Q: The target is a Mutator family transposase from Spirochaeta thermophila: MLDGVWGKLRGKGRRGLVVLSAVGVKEDGSHELLDWVVAEREDRASYERLLTRLYERGLHEVELVVADEAEGIWQAVETVYPEAKKQVCLWHLERTLERTLLNELRGKEKRHVQEMRRAFRDAYRKLLAAREKEEAEKALEGFWKEWGARAPRMSAALLWRKDRLFSYLELPYEWKEKVRTNALVENLFRHMRTFLRRYPGYMSRAHADEAVGLYVVGMQIHSQCGRRTPYQLQLNFNTPP

The starting design is a 68-residue minibinder: MSIVLFIKEEQRRAHFREPFKELLAEYGELSEELIQFLLDEAKKLNAYFGIYMEVRYQLRRGEFRWRR

Structure prediction before any mutation:
């Protein structure tokens, strides 16, 4: 998580700073950074500041917002982009549900716990295999039938999110695939976390902003072009007007 | 932490106009024609943030050259 590696910014002593970023997914499924803020807390006010900044800069229409369920995030989204579809991050949700399952199984035999974890992961993947809303609703009913008695707390945790679980199924294929596979969020966090750990925490706010920007530009270039140095091939601003 | 926004190209273009304007103004290169040129290049490359960072990089090094 960015919060853990960011907490050693130069000049801040014991107080950590967090980076809240907005990443845009393009029609072809690739992504690019839109903006970010450095804040002292990950809360509703900080997310509203980020989203309002996007809105004031002309981003008036958002088709879908994907986020982990941080405190106040959905209220912030509803305030700035009330017409946007809201989608829980399926990567974070899987981890939340598994954690809830493990807590429910506390004290059970180790072999049984491992079998239940494997069964859960398989069931979650099957749930996400649905390609249309009707199929998804049927898959969700099947999940309840299997898991409602076996793991009632985990099952209830999934139920609480049902209105934000399949919002993405009405989107074009490229966008549906990005949400379903979790590839964007997992790759972004993994690479950003690794990149930020290479800085020993003596980074000013200005250095933090630049480092995040450079990292995301590198990541975007890599994801778009693959095997060449796209930057050197794509841009020529030296042509006279 | 990141939020992920699914947005159409025209919205990304609208959003990046102000960042381009602010950047060019900071280095005394502000012109409406240059803003439109950069937005058009970003559209061609489907890379608004990438163009922003390259222009920023060139401006910071004193290597940016564009004439209308």
């Amino acid at each position: 998580m960015l919060d853990g590696v960011w907490g050693k910014l130069r000049g801040k002593g014991r107080r950590g700073l967090v980076v809240l970023s907005a990443v845009g997914v393009k029609e072809d499924g690739s992504h690019e950074l839109l903006d970010w803020v450095v804040a002292e807390r990950e809360d509703r006010a900080s997310y509203e500041r980020l989203l309002t900044r996007l809105y004031e800069r002309g981003l008036h229409e958002v088709e879908l917002v994907v986020a982990d369920e941080a405190e106040g995030i959905w209220q912030a989204v509803e305030t700035v982009y009330p017409e946007a579809k809201k989608q829980v991050c399926l990567w974070h949700l899987e981890r939340t549900l598994e954690r809830t399952l493990l807590n429910e199984l506390r004290g059970k035999e180790k072999r049984h716990v491992q079998e239940m974890r494997r069964a859960f992961r398989d069931a979650y993947r099957k749930l996400l295999a649905a390609r249309e809303k009707e199929e998804a609703e049927k898959a969700l009913e099947g999940f309840w039938k299997e898991w409602g008695a076996r793991a009632p707390r985990m099952s209830a945790a999934l139920l609480w999110r049902k209105d934000r679980l399949f919002s993405y199924l009405e989107l074009p294929y490229e966008w549906k695939e990005k949400v379903r596979t979790n590839a964007l969020v997992e790759n972004l966090f993994r690479h950003m976390r690794t990149f930020l750990r290479r800085y020993p925490g003596y980074m000013s706010r200005a250095h933090a902003d630049e480092a995040v920007g450079l990292y995301v530009v590198g990541m975007q270039i890599h994801s778009q072009c693959g095997r060449r140095t796209p930057y050197q091939l794509q841009l020529n601003f030296n042509t006279p007007p | 932490m990141s939020i992920v926004l699914f947005i159409k190209e025209e919205q990304r273009r609208a959003h990046f106009r102000e960042p381009f304007k602010e950047l060019l103004a900071e280095y005394g290169e502000l012109s409406e024609e240059l803003i439109q040129f950069l937005l058009d290049e970003a559209k061609k490359l489907n890379a608004y943030f990438g163009i922003y960072m390259e222009v920023r990089y060139q401006l910071r090094r004193g290597e940016f050259r564009w004439r209308r």

How does it sit?

A: These structures and binding effects are all predictions and may be mistaken. The binder's opening strand pairs with target strands on both sides, nestling Ile3, Leu5, Phe6 and Ile7 among hydrophobic residues. Its first helix runs past target Leu34 and Arg57, a loop holds target Lys26 and Asp28, and its third helix reaches the target's C-terminal region.

Q: What do His15Tyr and Pro19Ala do in the first helix?

A: Computed binding goes up, and this mutant becomes the parent, the design that further substitutions build on. Tyr15 keeps histidine's contacts with target Leu34, Leu54 and Leu59 and adds a hydrogen bond to target Arg57. Ala19 loses proline's contact with that arginine but may suit a helix better. Either could be responsible.

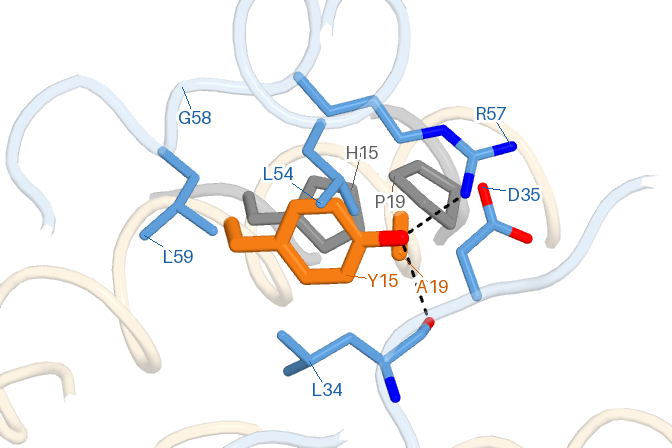
His15Tyr and Pro19Ala near target Leu34 and Arg57, with old side chains gray, new ones orange and target residues blue. Throughout, dashed lines are the polar contacts of just the one model drawn; some don't hold up in repeat predictions, and the text doesn't count them.

Q: And Glu41Asn, in the second helix?

A: Computed binding holds level, so the parent stays. Neither side chain steadily touches the target.

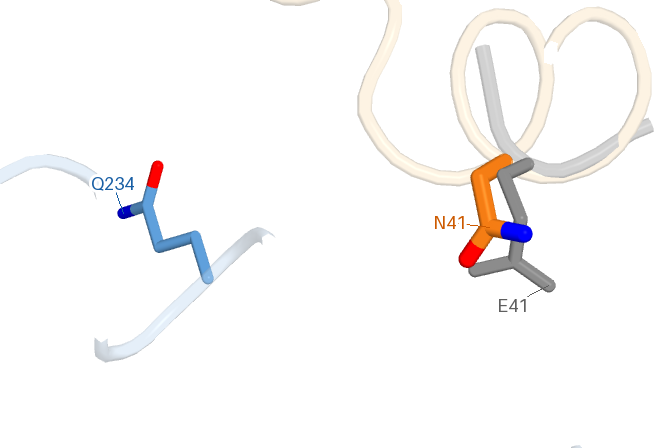
Glu41Asn with target Gln234.

Q: What about Val4Phe and Phe6Trp in the strand?

A: Computed binding goes down. Phe4 gains contacts with target Val23 and Val25, while Trp6 keeps most of phenylalanine's neighbors but loses target Lys178. The larger indole may fit less well, though this pair cannot assign blame.

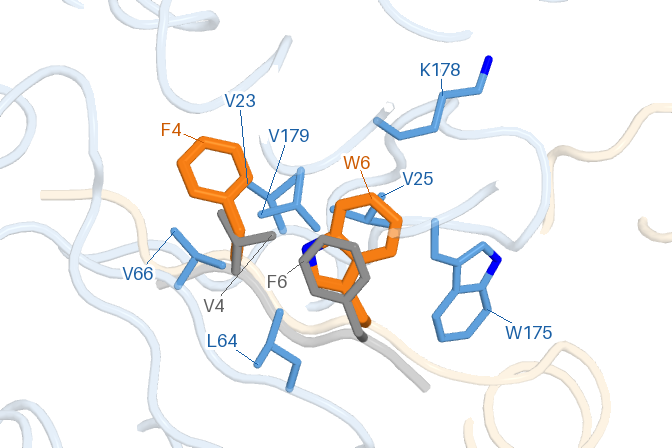
Val4Phe and Phe6Trp with target Val23, Val25, Trp175 and Lys178.

Q: Val4Asp with Arg12Lys?

A: There is little change in computed binding, and the parent stands. Asp4 keeps its backbone pairing and hydrogen-bonds to target Asn182. In the first helix, Lys12 retains arginine's salt bridge to target Glu32 but loses the one to Glu27. Binder Asn46 also loses its hydrogen bonds, so gains and losses may cancel.

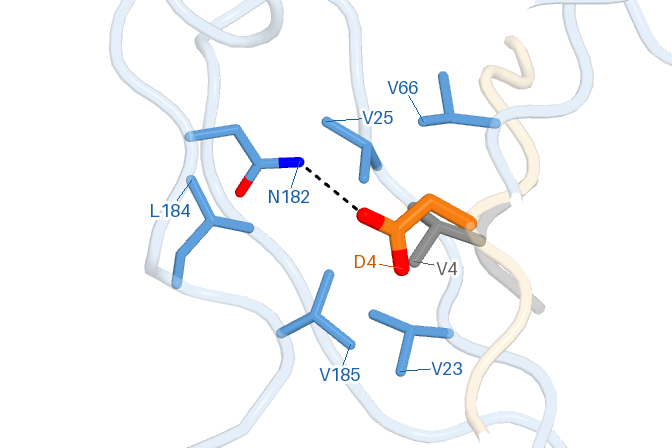
Val4Asp with target Val66 and Asn182.

Q: How do Leu5Glu and Glu18Ala fare?

A: Computed binding goes down sharply, and the binder cannot be placed reliably. Leu5 lies against target Val62 and Val65 in the parent, where burying a charge would probably be costly. Glu18's contact with target Arg57 may matter too.

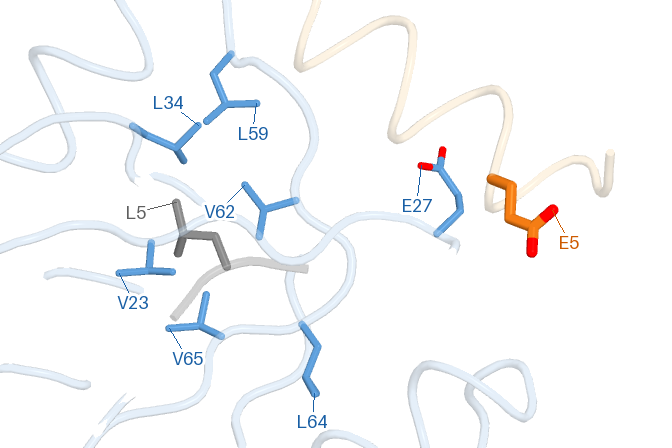
Leu5Glu, laid onto the parent's pose, with target Val62 and Val65.

Q: Glu18Arg together with Asn46His?

A: They send computed binding far down. Arg18 still touches target Arg57, pairing like charges. In the loop, His46 loses asparagine's hydrogen bonds to target Lys26 and Asp28. Both changes could hurt.

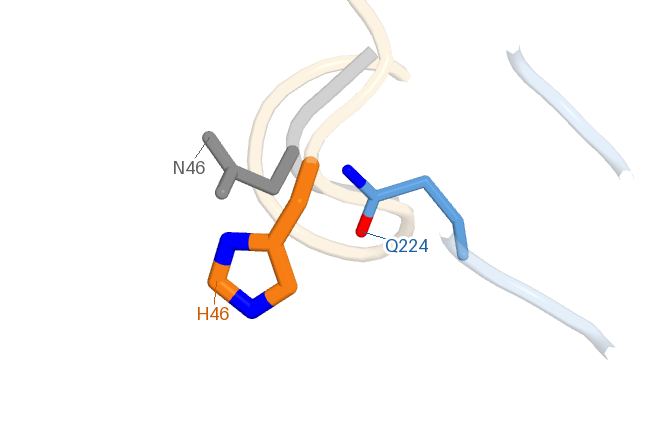
Asn46His with target Gln224, the old binder laid onto the new pose.

Q: What happens with Leu5Val and Leu45Ser?

A: Again computed binding goes down a long way. Val5 keeps the strand pairing, but the shorter side chain no longer reaches target Val65. Position 45 has no lasting target contact either way, although serine might weaken the binder's own fold.

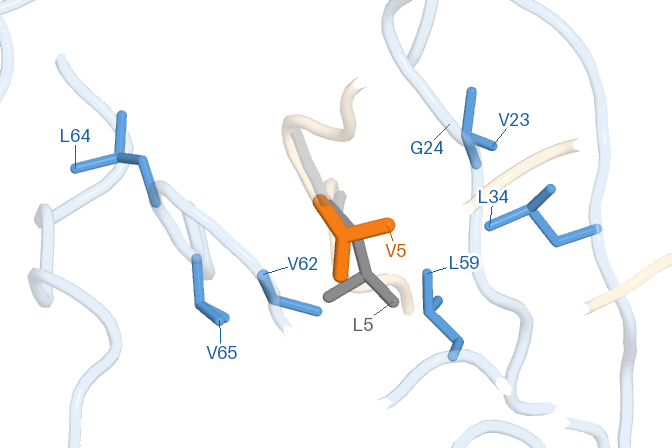
Leu5Val with target Val62 and Val65.

Q: And Phe6His with Asn46Gln?

A: Computed binding goes down steeply, and the pose shifts. Phe6 sits among target Val25, Leu64, Val66, Trp175 and Val179; the more polar His6 keeps only Trp175 of these, and the strand pairing changes. Gln46 also loses the loop's hydrogen bonds.

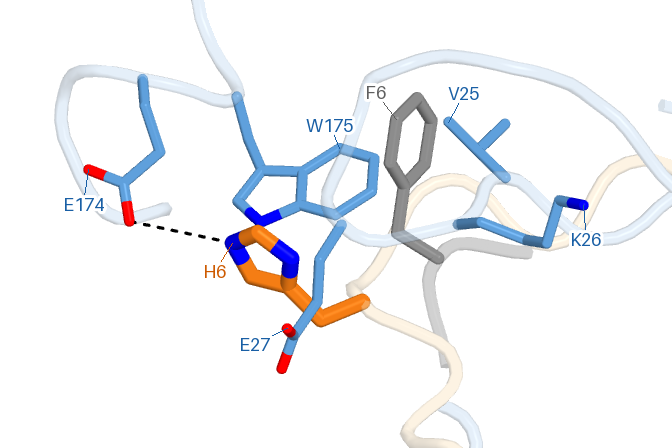
Phe6His with target Val25 and Trp175, the old binder laid onto the new pose.

Q: What does Glu54Gln do in the third helix?

A: It takes computed binding up and is carried forward. Glutamate rests against target Leu235, whereas glutamine only grazes target Gln234. Those contacts do not explain the gain; shedding a charge beside a hydrophobic stretch may help.

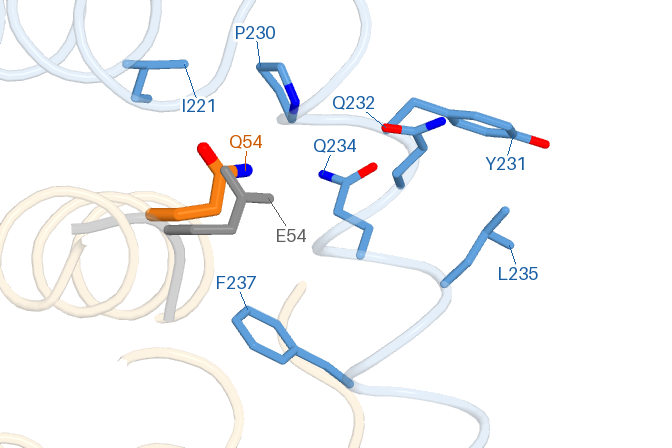
Glu54Gln with target Gln234, Leu235 and Phe237.

Q: Glu18Gln and Gly50Pro?

A: Computed binding goes up, and both join the parent. Gln18 preserves the contact with target Arg57. Gly50 only brushes target Glu32, while Pro50 settles against target Gln224 and may stiffen the start of the third helix. Their contributions cannot be separated.

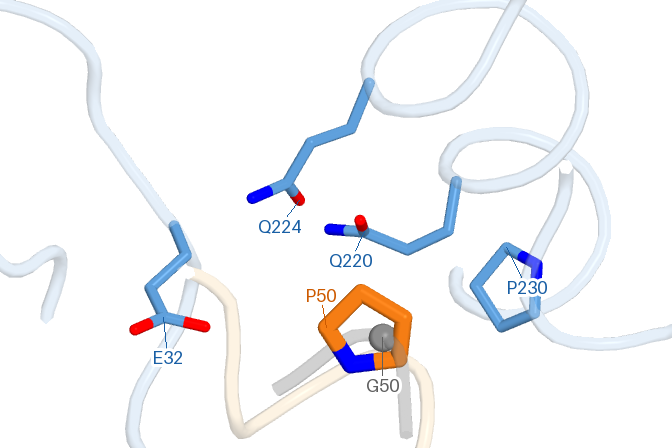
Gly50Pro with target Glu32 and Gln224.

Q: How about Phe6Glu and Gln18Ala?

A: Down goes computed binding, by a wide margin. Ala18 still touches target Arg57, but Glu6 loses its backbone pairing and every former partner except target Trp175. A carboxylate probably suits that hydrophobic pocket poorly.

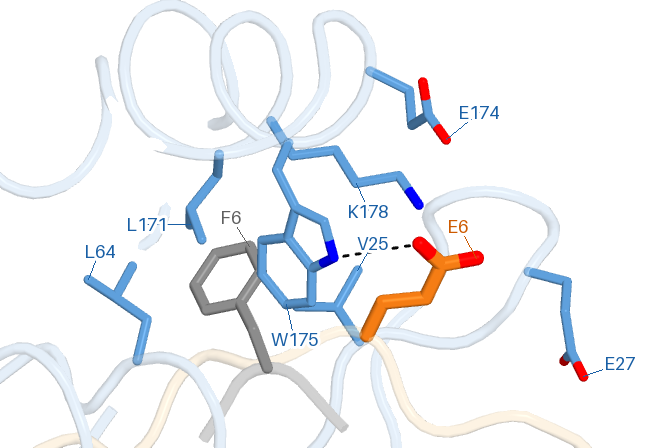
Phe6Glu with target Val25, Leu64 and Trp175.

Q: Lys8Tyr and Glu9Tyr, just after the strand?

A: Computed binding goes down heavily. Tyr8 meets target Glu27 and Trp175 more fully than lysine does, and Tyr9 keeps its backbone bond to Glu27. However, binder Gln11, Arg12 and Tyr15 each lose a contact, suggesting that the rings disturb the first helix.

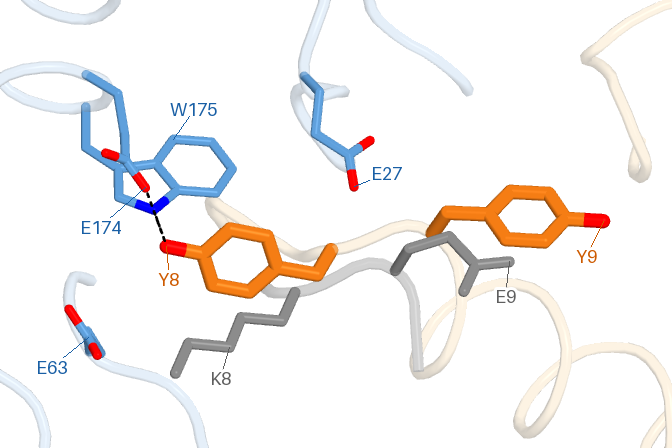
Lys8Tyr and Glu9Tyr with target Glu27 and Trp175.

Q: What of Phe49His and Phe64Tyr?

A: With these, computed binding goes down. In the third helix, His49 keeps target Leu33 and Val216 but loses Leu34 and Trp36, plausibly because it is smaller and more polar. In the tail, Tyr64 trades target Leu235 for Phe237, which could also contribute.

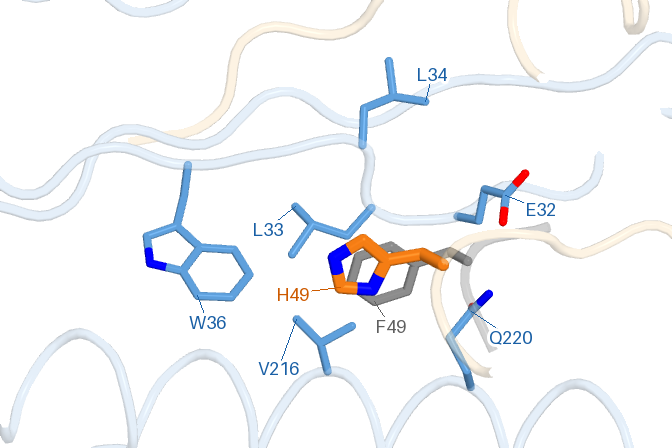
Phe49His with target Leu33, Leu34, Trp36 and Val216.

Q: And Val4Phe alone?

A: Computed binding barely moves, so valine stays. The ring reaches target Val23, Val25 and Val185 without evident benefit. This points to Phe6Trp as the likelier problem in the earlier pair, though the parent now differs.

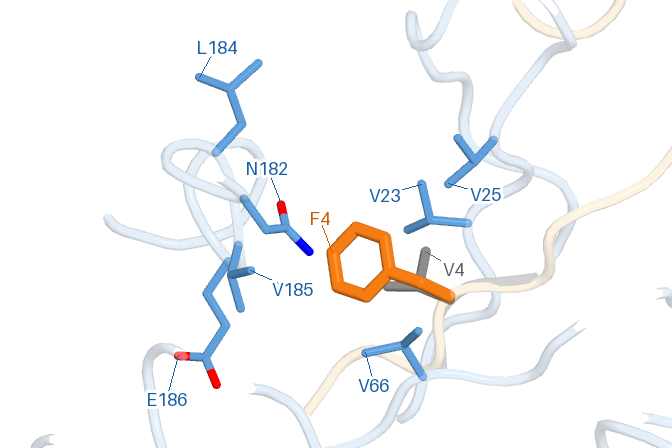
Val4Phe with target Val23, Val25 and Val185.

Q: Asn46Gly alone?

A: Computed binding goes down. Glycine keeps the backbone bond to target Lys26 but loses the hydrogen bond to target Asp28. Since the Val4Asp and Arg12Lys mutant tolerates losing both, asparagine may also matter for the loop's shape.

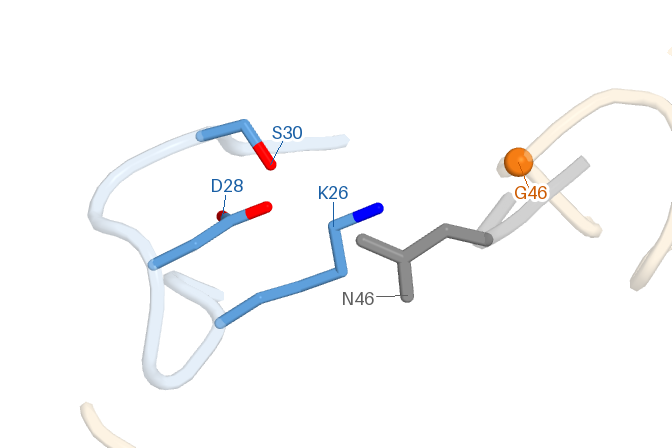
Asn46Gly with target Lys26 and Asp28.

Q: What does Ala19Ser do?

A: It leaves computed binding essentially unchanged and is not kept. Alanine touches target Arg57 in this parent, and serine only skims it, so that contact seems minor.

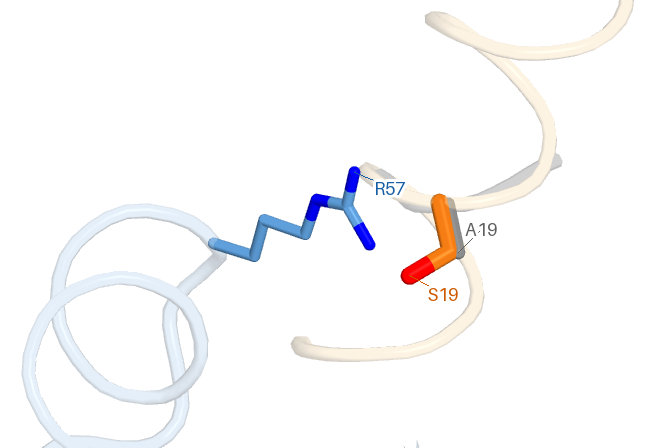
Ala19Ser with target Arg57.

Q: Leu5Met with Glu22Asp?

A: Computed binding is about the same, and the parent remains. Met5 loses target Val65 but keeps Val62 and reaches Leu51, Leu54 and Tyr81, so another long hydrophobic side chain appears acceptable. In the first helix, Asp22 preserves the salt bridge to target Arg57.

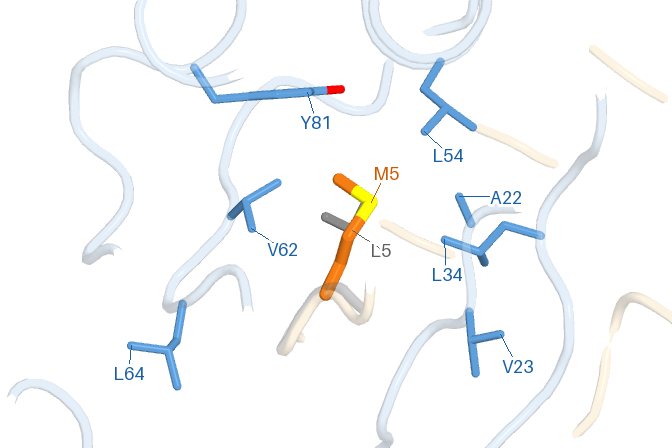
Leu5Met with target Leu54, Val62 and Tyr81.

Q: And Phe6Gly?

A: Computed binding goes down drastically. Glycine loses the pocket contacts and backbone pairing, retaining only a faint touch on target Trp175. As a lone substitution, it shows how much the prediction depends on Phe6.

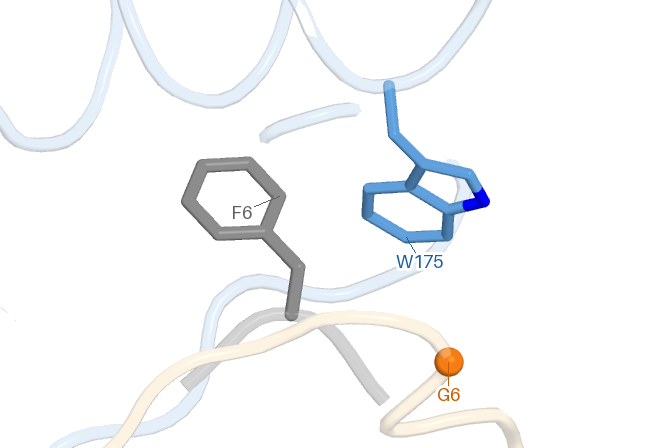
Phe6Gly with target Trp175, the old binder laid onto the new pose.

Q: Which design comes out best?

A: The one carrying His15Tyr, Glu18Gln, Pro19Ala, Gly50Pro and Glu54Gln, whose computed binding is far above the start, with a confidently predicted interface: MSIVLFIKEEQRRAYFRQAFKELLAEYGELSEELIQFLLDEAKKLNAYFPIYMQVRYQLRRGEFRWRR

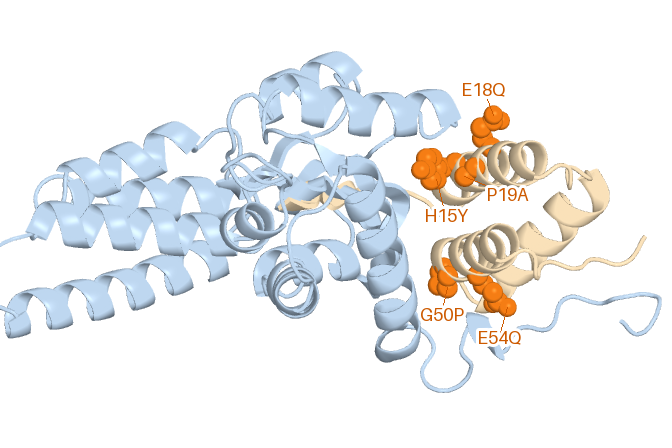
The final complex, with the target pale blue, the binder pale orange and side chains that differ from the start as orange spheres.

Q: What does this target want from a binder?

A: The predictions favor a strand paired along both edges, with phenylalanine at binder position 6 and leucine or methionine at 5. Position 4 is permissive, while Ile3 and Ile7 make hydrophobic contacts but are untested. Beyond the strand, they favor Asn46 in the loop, neutral Gln54 and probably Phe49 against target Leu34 and Trp36. Tyr15 with Ala19, and Gln18 with Pro50, are favored as pairs, and an acid at 22 maintains the salt bridge to target Arg57.

Above all, the predictions argue against replacing Phe6. With less certainty, because the evidence comes from paired substitutions, they also disfavor a short or charged side chain at 5, arginine at 18, and tyrosines at 8 and 9 together.